# Designing a nanobody against (3R)-hydroxymyristoyl-ACP dehydratase

The target is (3R)-hydroxymyristoyl-ACP dehydratase from Candidatus Accumulibacter.

Target sequence: MCLMPHVQQIRIDDTSATLQLTVVPSLDYFPGHFPNHPILPGVVQVDWVVRLARQYLGVRCTGFSALRALKFSAPILPGRRLSLQIDWSPERQCLDFAYCDGKRPMSSGQIFFAIGAAG

Starting nanobody, numbered sequentially along the chain: EVQLVESGGGLVRAGGSLRLSCAASLRSSSDRVVEMGWFRQDPGKEREFVAAINWSSGSTSYPDSVKGRFTISKDNARNAVYLQMNNLKPEDTAVYYCAVLIRLSSPGLFGLYWGQGTQVTVSS

Folding the sequences together gives this model.
Amino acid sequence: MCLMPHVQQIRIDDTSATLQLTVVPSLDYFPGHFPNHPILPGVVQVDWVVRLARQYLGVRCTGFSALRALKFSAPILPGRRLSLQIDWSPERQCLDFAYCDGKRPMSSGQIFFAIGAAG
Amino acid sequence: EVQLVESGGGLVRAGGSLRLSCAASLRSSSDRVVEMGWFRQDPGKEREFVAAINWSSGSTSYPDSVKGRFTISKDNARNAVYLQMNNLKPEDTAVYYCAVLIRLSSPGLFGLYWGQGTQVTVSS
């Protein structure tokens, strides 16, 4: 499983981003490796949202506060093309995210950051 | 407060092995571990995913850089996770951080917590 998804397309509108992603199978397609059906870990899904928000929305957060409304409705497998919606609310210091495979929701949640942290 | 205690780091020559351990101390008997894993970070670099294990299914995940060399396992009774690291290379040198995703007793609330880190150094 790769460290970051392959971003096929991105649409940015103010503080929101819609990304078309591929969860790239390992660059290592060695013949003879056992097929592995890894599920994209929840910790990785959250980490990707934070990293992509920093990269494409310019989010500069210093402290992690809480995760809310977290849902893992269906497993995300390598090689799938997904949409990821990220919405940044500077007033709430909150990222809302939703991963979808077409119209099928895969996972979603809210990531809250500490307000006023200088650190 | 949820606490993670990591151990098992150290100095080893290339080709050697180490085993990391991490135990999560939950605040409440109602809290449930959803997933545990390992990340690593070398100074001046971004944090890198190393391994994860889903608590209910036992499904494991690894990036290609460690696949076949590292193995994650769990002990449900102790809320503990282990990382067996074999055939270590100098590029595996990093601080290794344990991570836990917990469903908290409050409805709809989850936490993601990190350990203090344990140093792994692989010399040529």

Every structure here, and every gain, loss or tie, is a computed estimate rather than a measurement.

## 1. What does S59A/F110D do?

The binder's Ser59, in CDR2, grazes the target's Ile39, while Phe110, in CDR3, packs against the target's Leu70. Predicted affinity decreases, and the model cannot place the binder with confidence. Putting a charge beside leucine is a plausible cause, though the mutations are not tested separately. The starting sequence remains the working design.

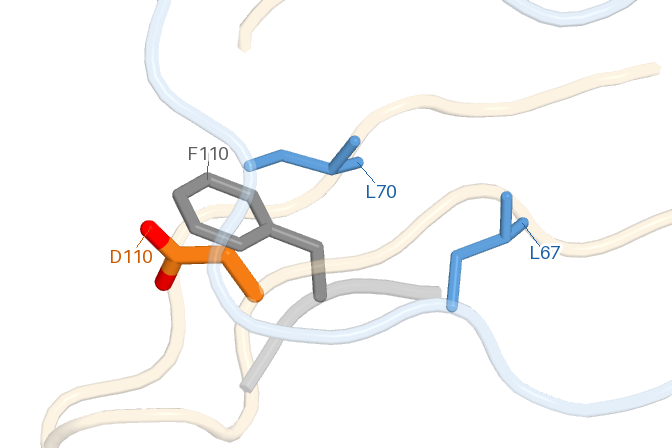
F110D beside the target's Leu67 and Leu70, with the old side chain gray, the new one orange and target residues blue. The close-ups each come from a single predicted structure, whose polar contacts are dashed; the text goes by what most predictions agree on, which may be fewer bonds.

## 2. How does G108V fare?

Gly108, in CDR3, forms a backbone hydrogen bond with the target's Ala69. With valine there, predicted affinity is about the same. Val108 has no steady contact, but the binder's Phe110 picks up the target's Leu67, which may offset the lost bond. The mutation is not kept.

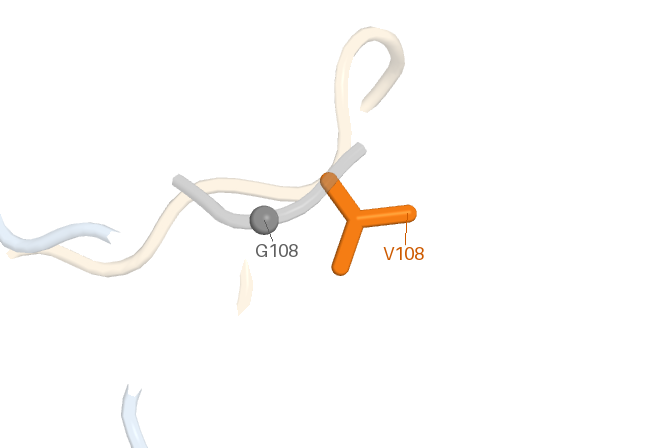
G108V, with the old binder laid onto the new pose and no target residue close enough to draw.

## 3. What follows from F110L/L112A?

Phe110 rests on the target's Leu70, and Leu112, also in CDR3, lies against the target's Val46, Phe64 and Leu67. This design is far less likely to bind, by the model, and is dropped. No reliable pose emerges. Both side chains shrink, probably leaving this hydrophobic patch poorly covered.

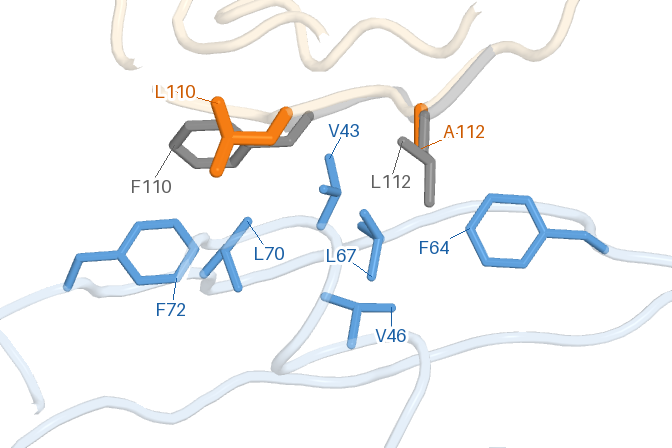
F110L/L112A laid onto the earlier design's pose, among the target's Val46, Phe64, Leu67 and Leu70.

## 4. Where does S59L/L112V lead?

Ser59 only brushes the target's Ile39, whereas Leu112 sits on its Val46, Phe64 and Leu67. Predicted affinity decreases sharply, so the working design stands. The binder's placement is uncertain. Valine is hydrophobic but shorter than leucine and may not reach into the patch, although Leu59 could contribute to the loss.

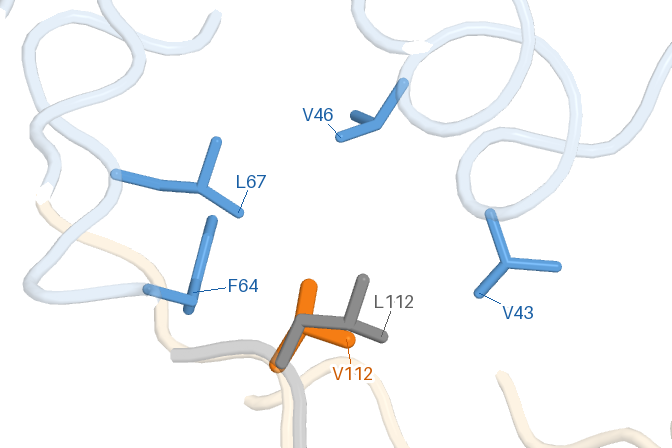
L112V laid onto the earlier design's pose, near the target's Val43, Val46, Phe64 and Leu67.

## 5. What is the effect of E35D?

Glu35, in CDR1, packs on the target's Pro41 and Val43 and hydrogen-bonds to the backbone of Gly42 and Val43. Shortening it leaves predicted affinity essentially unchanged. Aspartate preserves all these contacts, presumably because either acid can accept hydrogen bonds from backbone amides at the start of this helix. Glu35 stays in the working design.

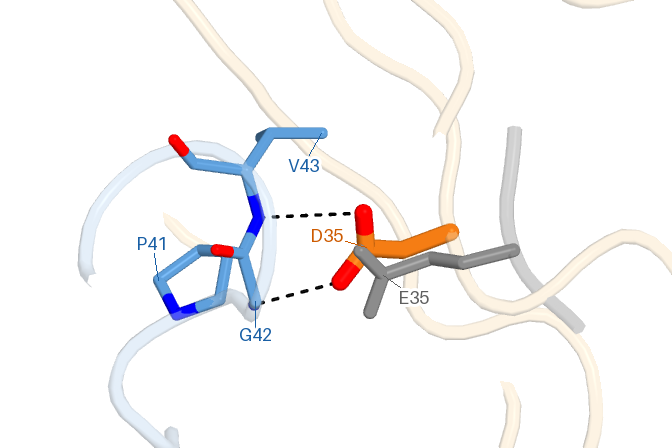
E35D next to the target's Pro41, Gly42 and Val43.

## 6. How does G108F/F110Y compare?

The binder's Gly108 bonds to the backbone of the target's Ala69, and Phe110 contacts its Leu70. By the model, this design is about as likely to bind as before, and it is not adopted. Phe108 merely skims the target's Arg68, Ala69 and Leu70, so its bulk seems to add little. Tyr110 keeps an aromatic ring on Leu70.

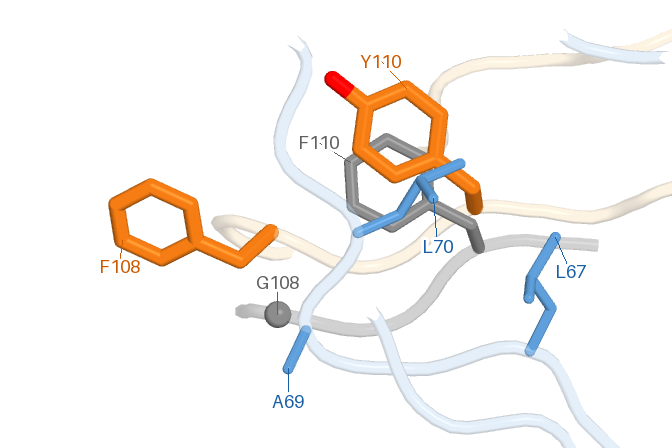
G108F/F110Y near the target's Leu67, Ala69 and Leu70.

## 7. What happens with G108L/F110V?

These mutations replace the same two residues, the glycine bonded to the target's Ala69 and the ring on its Leu70. Predicted affinity decreases, and neither is kept. The model settles on no pose. Since bulky residues at 108 have been tolerated, the smaller Val110 is the likelier cause.

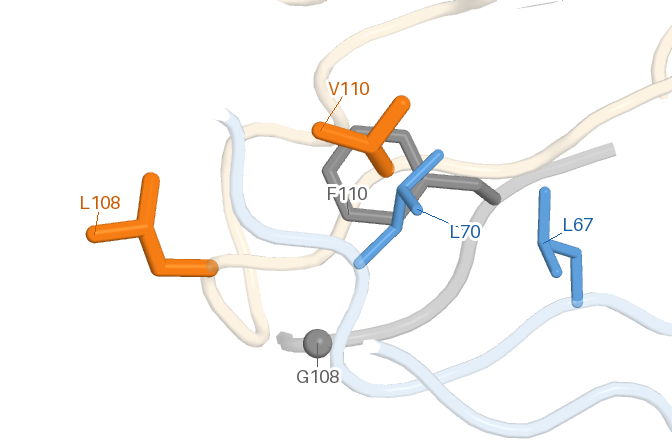
G108L/F110V beside the target's Leu67 and Leu70.

## 8. What comes of F110D/L112V?

Together, Phe110 and Leu112 cover the target's Val46, Phe64, Leu67 and Leu70. The model rates this design far less likely to bind, and it is set aside. With no dependable pose, the reason is an inference: one hydrophobic contact becomes charged while the other loses reach.

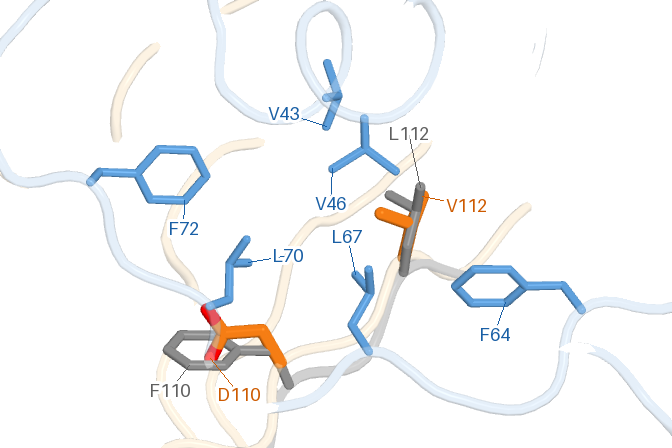
F110D/L112V laid onto the earlier design's pose, among the target's Val46, Phe64, Leu67 and Leu70.

## 9. What does G108F/L112S do?

Gly108 meets the target's Ala69 through its backbone, and Leu112 packs on the target's Val46, Phe64 and Leu67. A large decrease in predicted affinity follows, without a trustworthy pose. Phe108 was tolerated in design 6, so suspicion falls on Ser112, which is small and polar for such a greasy site. The working design is unchanged.

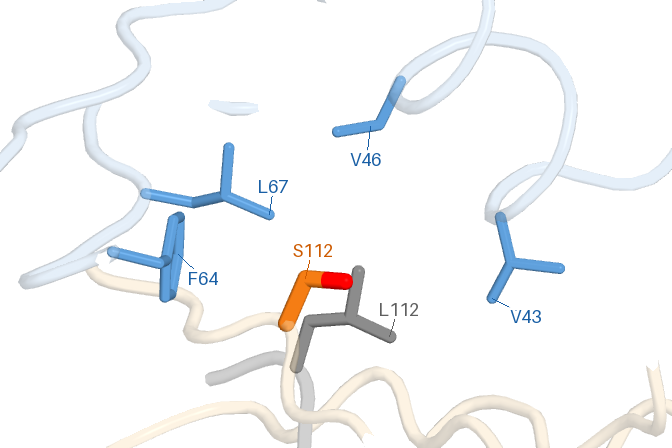
L112S near the target's Val43, Val46, Phe64 and Leu67.

## 10. How does V34Y/L112F fare?

Val34, in CDR1, has no steady target contact, while Leu112 touches the target's Val46, Phe64 and Leu67. Predicted affinity increases, and this becomes the working design.

Tyr34 reaches the target's Phe72, and Phe112 adds Val43 to the leucine's contacts. The binder's Leu101 also gains the target's Gly42 and Val43, although the binder's Arg47 loses its salt bridge to the target's Asp47. Fuller hydrophobic packing probably outweighs that loss, but neither mutation can be credited alone.

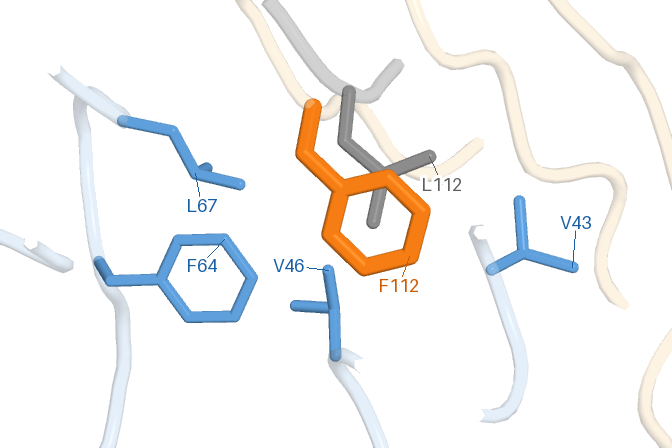
L112F among the target's Val43, Val46, Phe64 and Leu67.

## 11. What is the effect of S61G/G108L?

In the working design, Ser61 of CDR2 hydrogen-bonds to the backbone of the target's Ile39 and packs on its Pro41. Gly108 now only grazes the target's Ala69 and Leu70. The variant is less likely to bind, by the model, and is discarded.

Leu108 makes a backbone bond with Ala69, but Gly61 is left with faint contacts to the target's Asp28, Tyr29 and Pro31. Losing the serine's hydroxyl and packing is the likely cost.

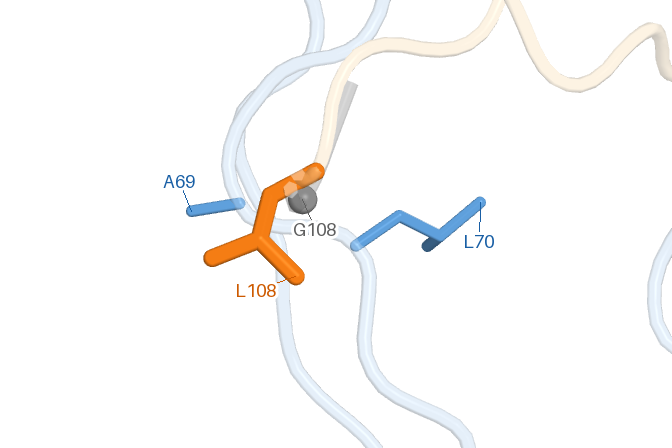
G108L beside the target's Ala69 and Leu70.

## 12. Where does S59G/F110I lead?

Ser59 lightly touches the target's Phe34 and Ile39, and Phe110 packs on its Leu70. Predicted affinity decreases, so the pair is not carried forward. Gly59 has no steady contact, while Ile110 still reaches Leu70. The contacts explain little here, though a looser CDR2 or the missing ring could be responsible.

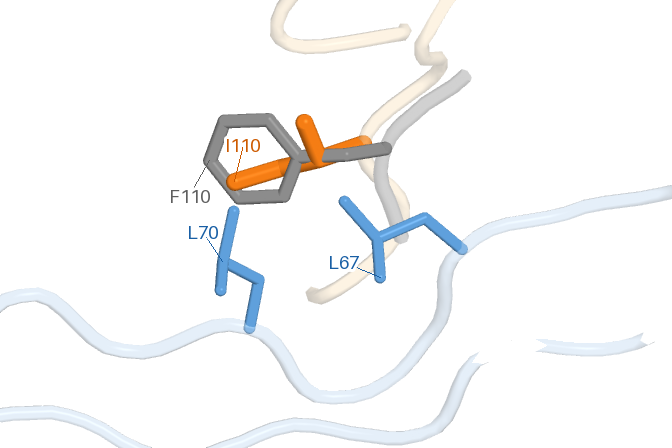
F110I near the target's Leu67 and Leu70.

## 13. What follows from L109Y/F110G?

Leu109, in CDR3, has no steady contact in the working design, and its neighbor Phe110 leans on the target's Leu70. The model finds this variant less likely to bind, and it is dropped. Tyr109 just brushes the target's Arg68, and Gly110 its Leu67. A ring at 109 apparently does not replace the packing lost at 110.

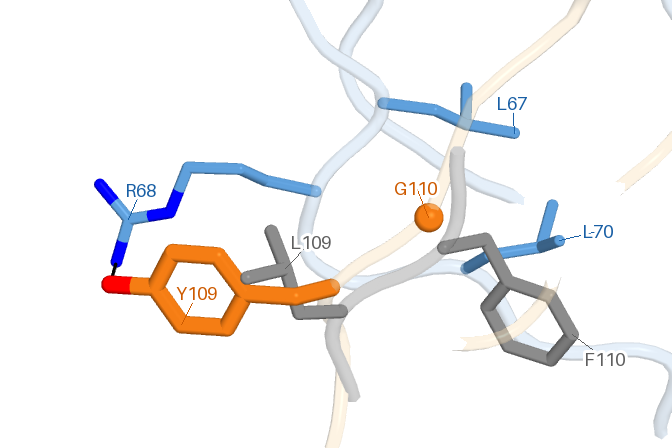
L109Y/F110G near the target's Leu67, Arg68 and Leu70.

## 14. How does T60M/F110W compare?

Thr60, in CDR2, makes only slight contact with the target's Tyr29, and Phe110 sits on its Leu70. Predicted affinity increases, and both mutations join the working design.

Trp110 spreads over the target's Leu67, Leu70 and Phe72 and forms a backbone hydrogen bond with Leu67. Met60 only skims the target's Asn36 and Pro38, and the binder's Lys67 loses a salt bridge to the target's Asp28. The broad indole ring looks like the main contributor, though it is not introduced alone.

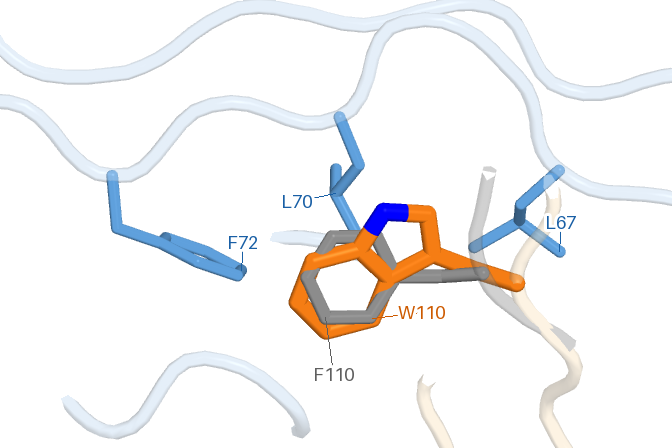
F110W against the target's Leu67, Leu70 and Phe72.

## 15. What happens with W110Y?

Trp110 covers the target's Leu67, Leu70 and Phe72 and bonds to the Leu67 backbone. With tyrosine, predicted affinity decreases sharply, so tryptophan stays.

The pose shifts. Tyr110 bonds to the backbone of the target's Leu70 instead and packs on Leu70, Lys71 and Phe72. The binder's Tyr34 loses the target's Phe72, Phe49 loses Pro41, and Ser61 loses its bond to Ile39. Tyrosine was tolerated in design 6, so its cost probably depends on context: here it seems unable to hold the arrangement that tryptophan supports.

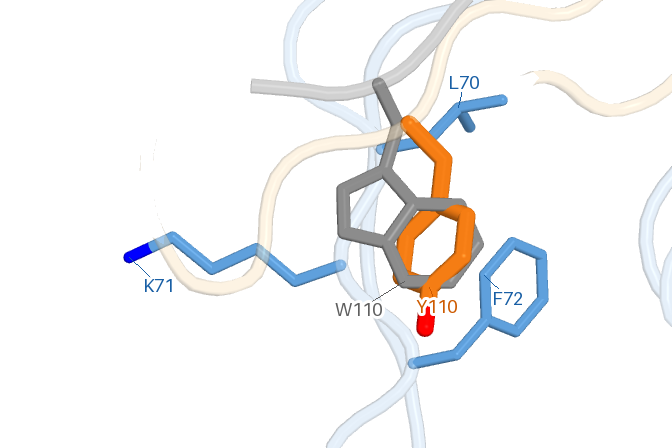
W110Y near the target's Leu70, Lys71 and Phe72, with the old binder laid onto the new pose.

## 16. What does E35D do in this background?

Glu35 now packs on the target's Pro41 and still bonds to the backbone of Gly42 and Val43. Predicted affinity increases, and the mutation is kept.

Asp35 retains those bonds and packs on all three residues. In CDR2, Asn54 gains the target's Ile39, and Ser59 bonds to the backbone of the target's His37 and Ile39. The shorter acid may let this face sit closer. Since it was neutral in design 5, its benefit seems to depend on the intervening mutations.

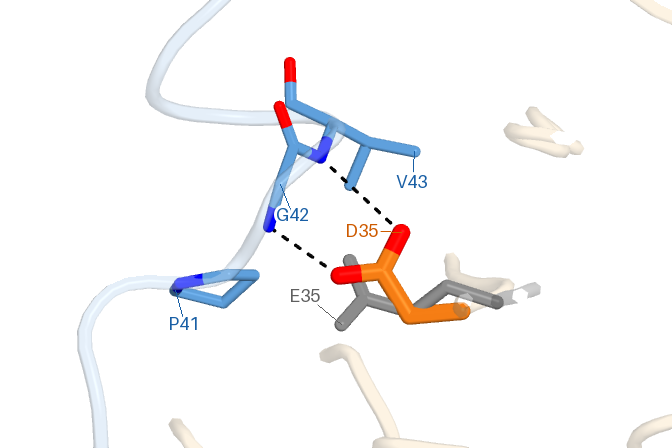
E35D beside the target's Pro41, Gly42 and Val43.

## What does this target want from a binder?

The best design overall is design 16, carrying V34Y/E35D/T60M/F110W/L112F. By the model, it is far more likely to bind than the start, and its interface is confidently predicted.

Its sequence is: EVQLVESGGGLVRAGGSLRLSCAASLRSSSDRVYDMGWFRQDPGKEREFVAAINWSSGSMSYPDSVKGRFTISKDNARNAVYLQMNNLKPEDTAVYYCAVLIRLSSPGLWGFYWGQGTQVTVSS

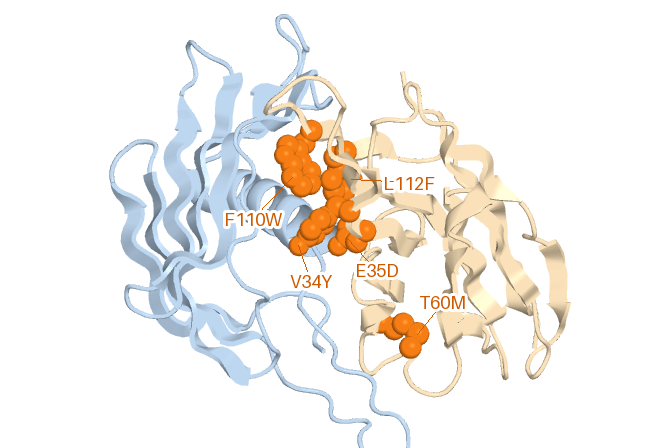
The final complex, with the target pale blue, the binder pale orange and side chains that differ from the start as orange spheres.

The predictions favor large hydrophobic side chains in CDR3: phenylalanine at 112 against the target's Val43, Val46, Phe64 and Leu67, and tryptophan at 110 across its Leu67, Leu70 and Phe72. The binder's Tyr34 and Leu101 extend this cover around Phe72.

They also favor short polar side chains that meet the target's backbone: Asp35 at Gly42 and Val43, and Ser59 and Ser61 at the His37 to Ile39 loop. The framework contributes throughout, although it is never varied. Its Phe39 and Phe49 pack on the helix carrying the target's Val43 and Val44, and its Glu46 forms a salt bridge with the target's Arg51.

The predictions argue against shrinking residue 112, placing a nonaromatic residue at 110 or removing the serines at 59 and 61, though these changes were all tested in pairs. Even tyrosine is a poor substitute for Trp110 in the improved background, and extra bulk at 108 brings no predicted benefit.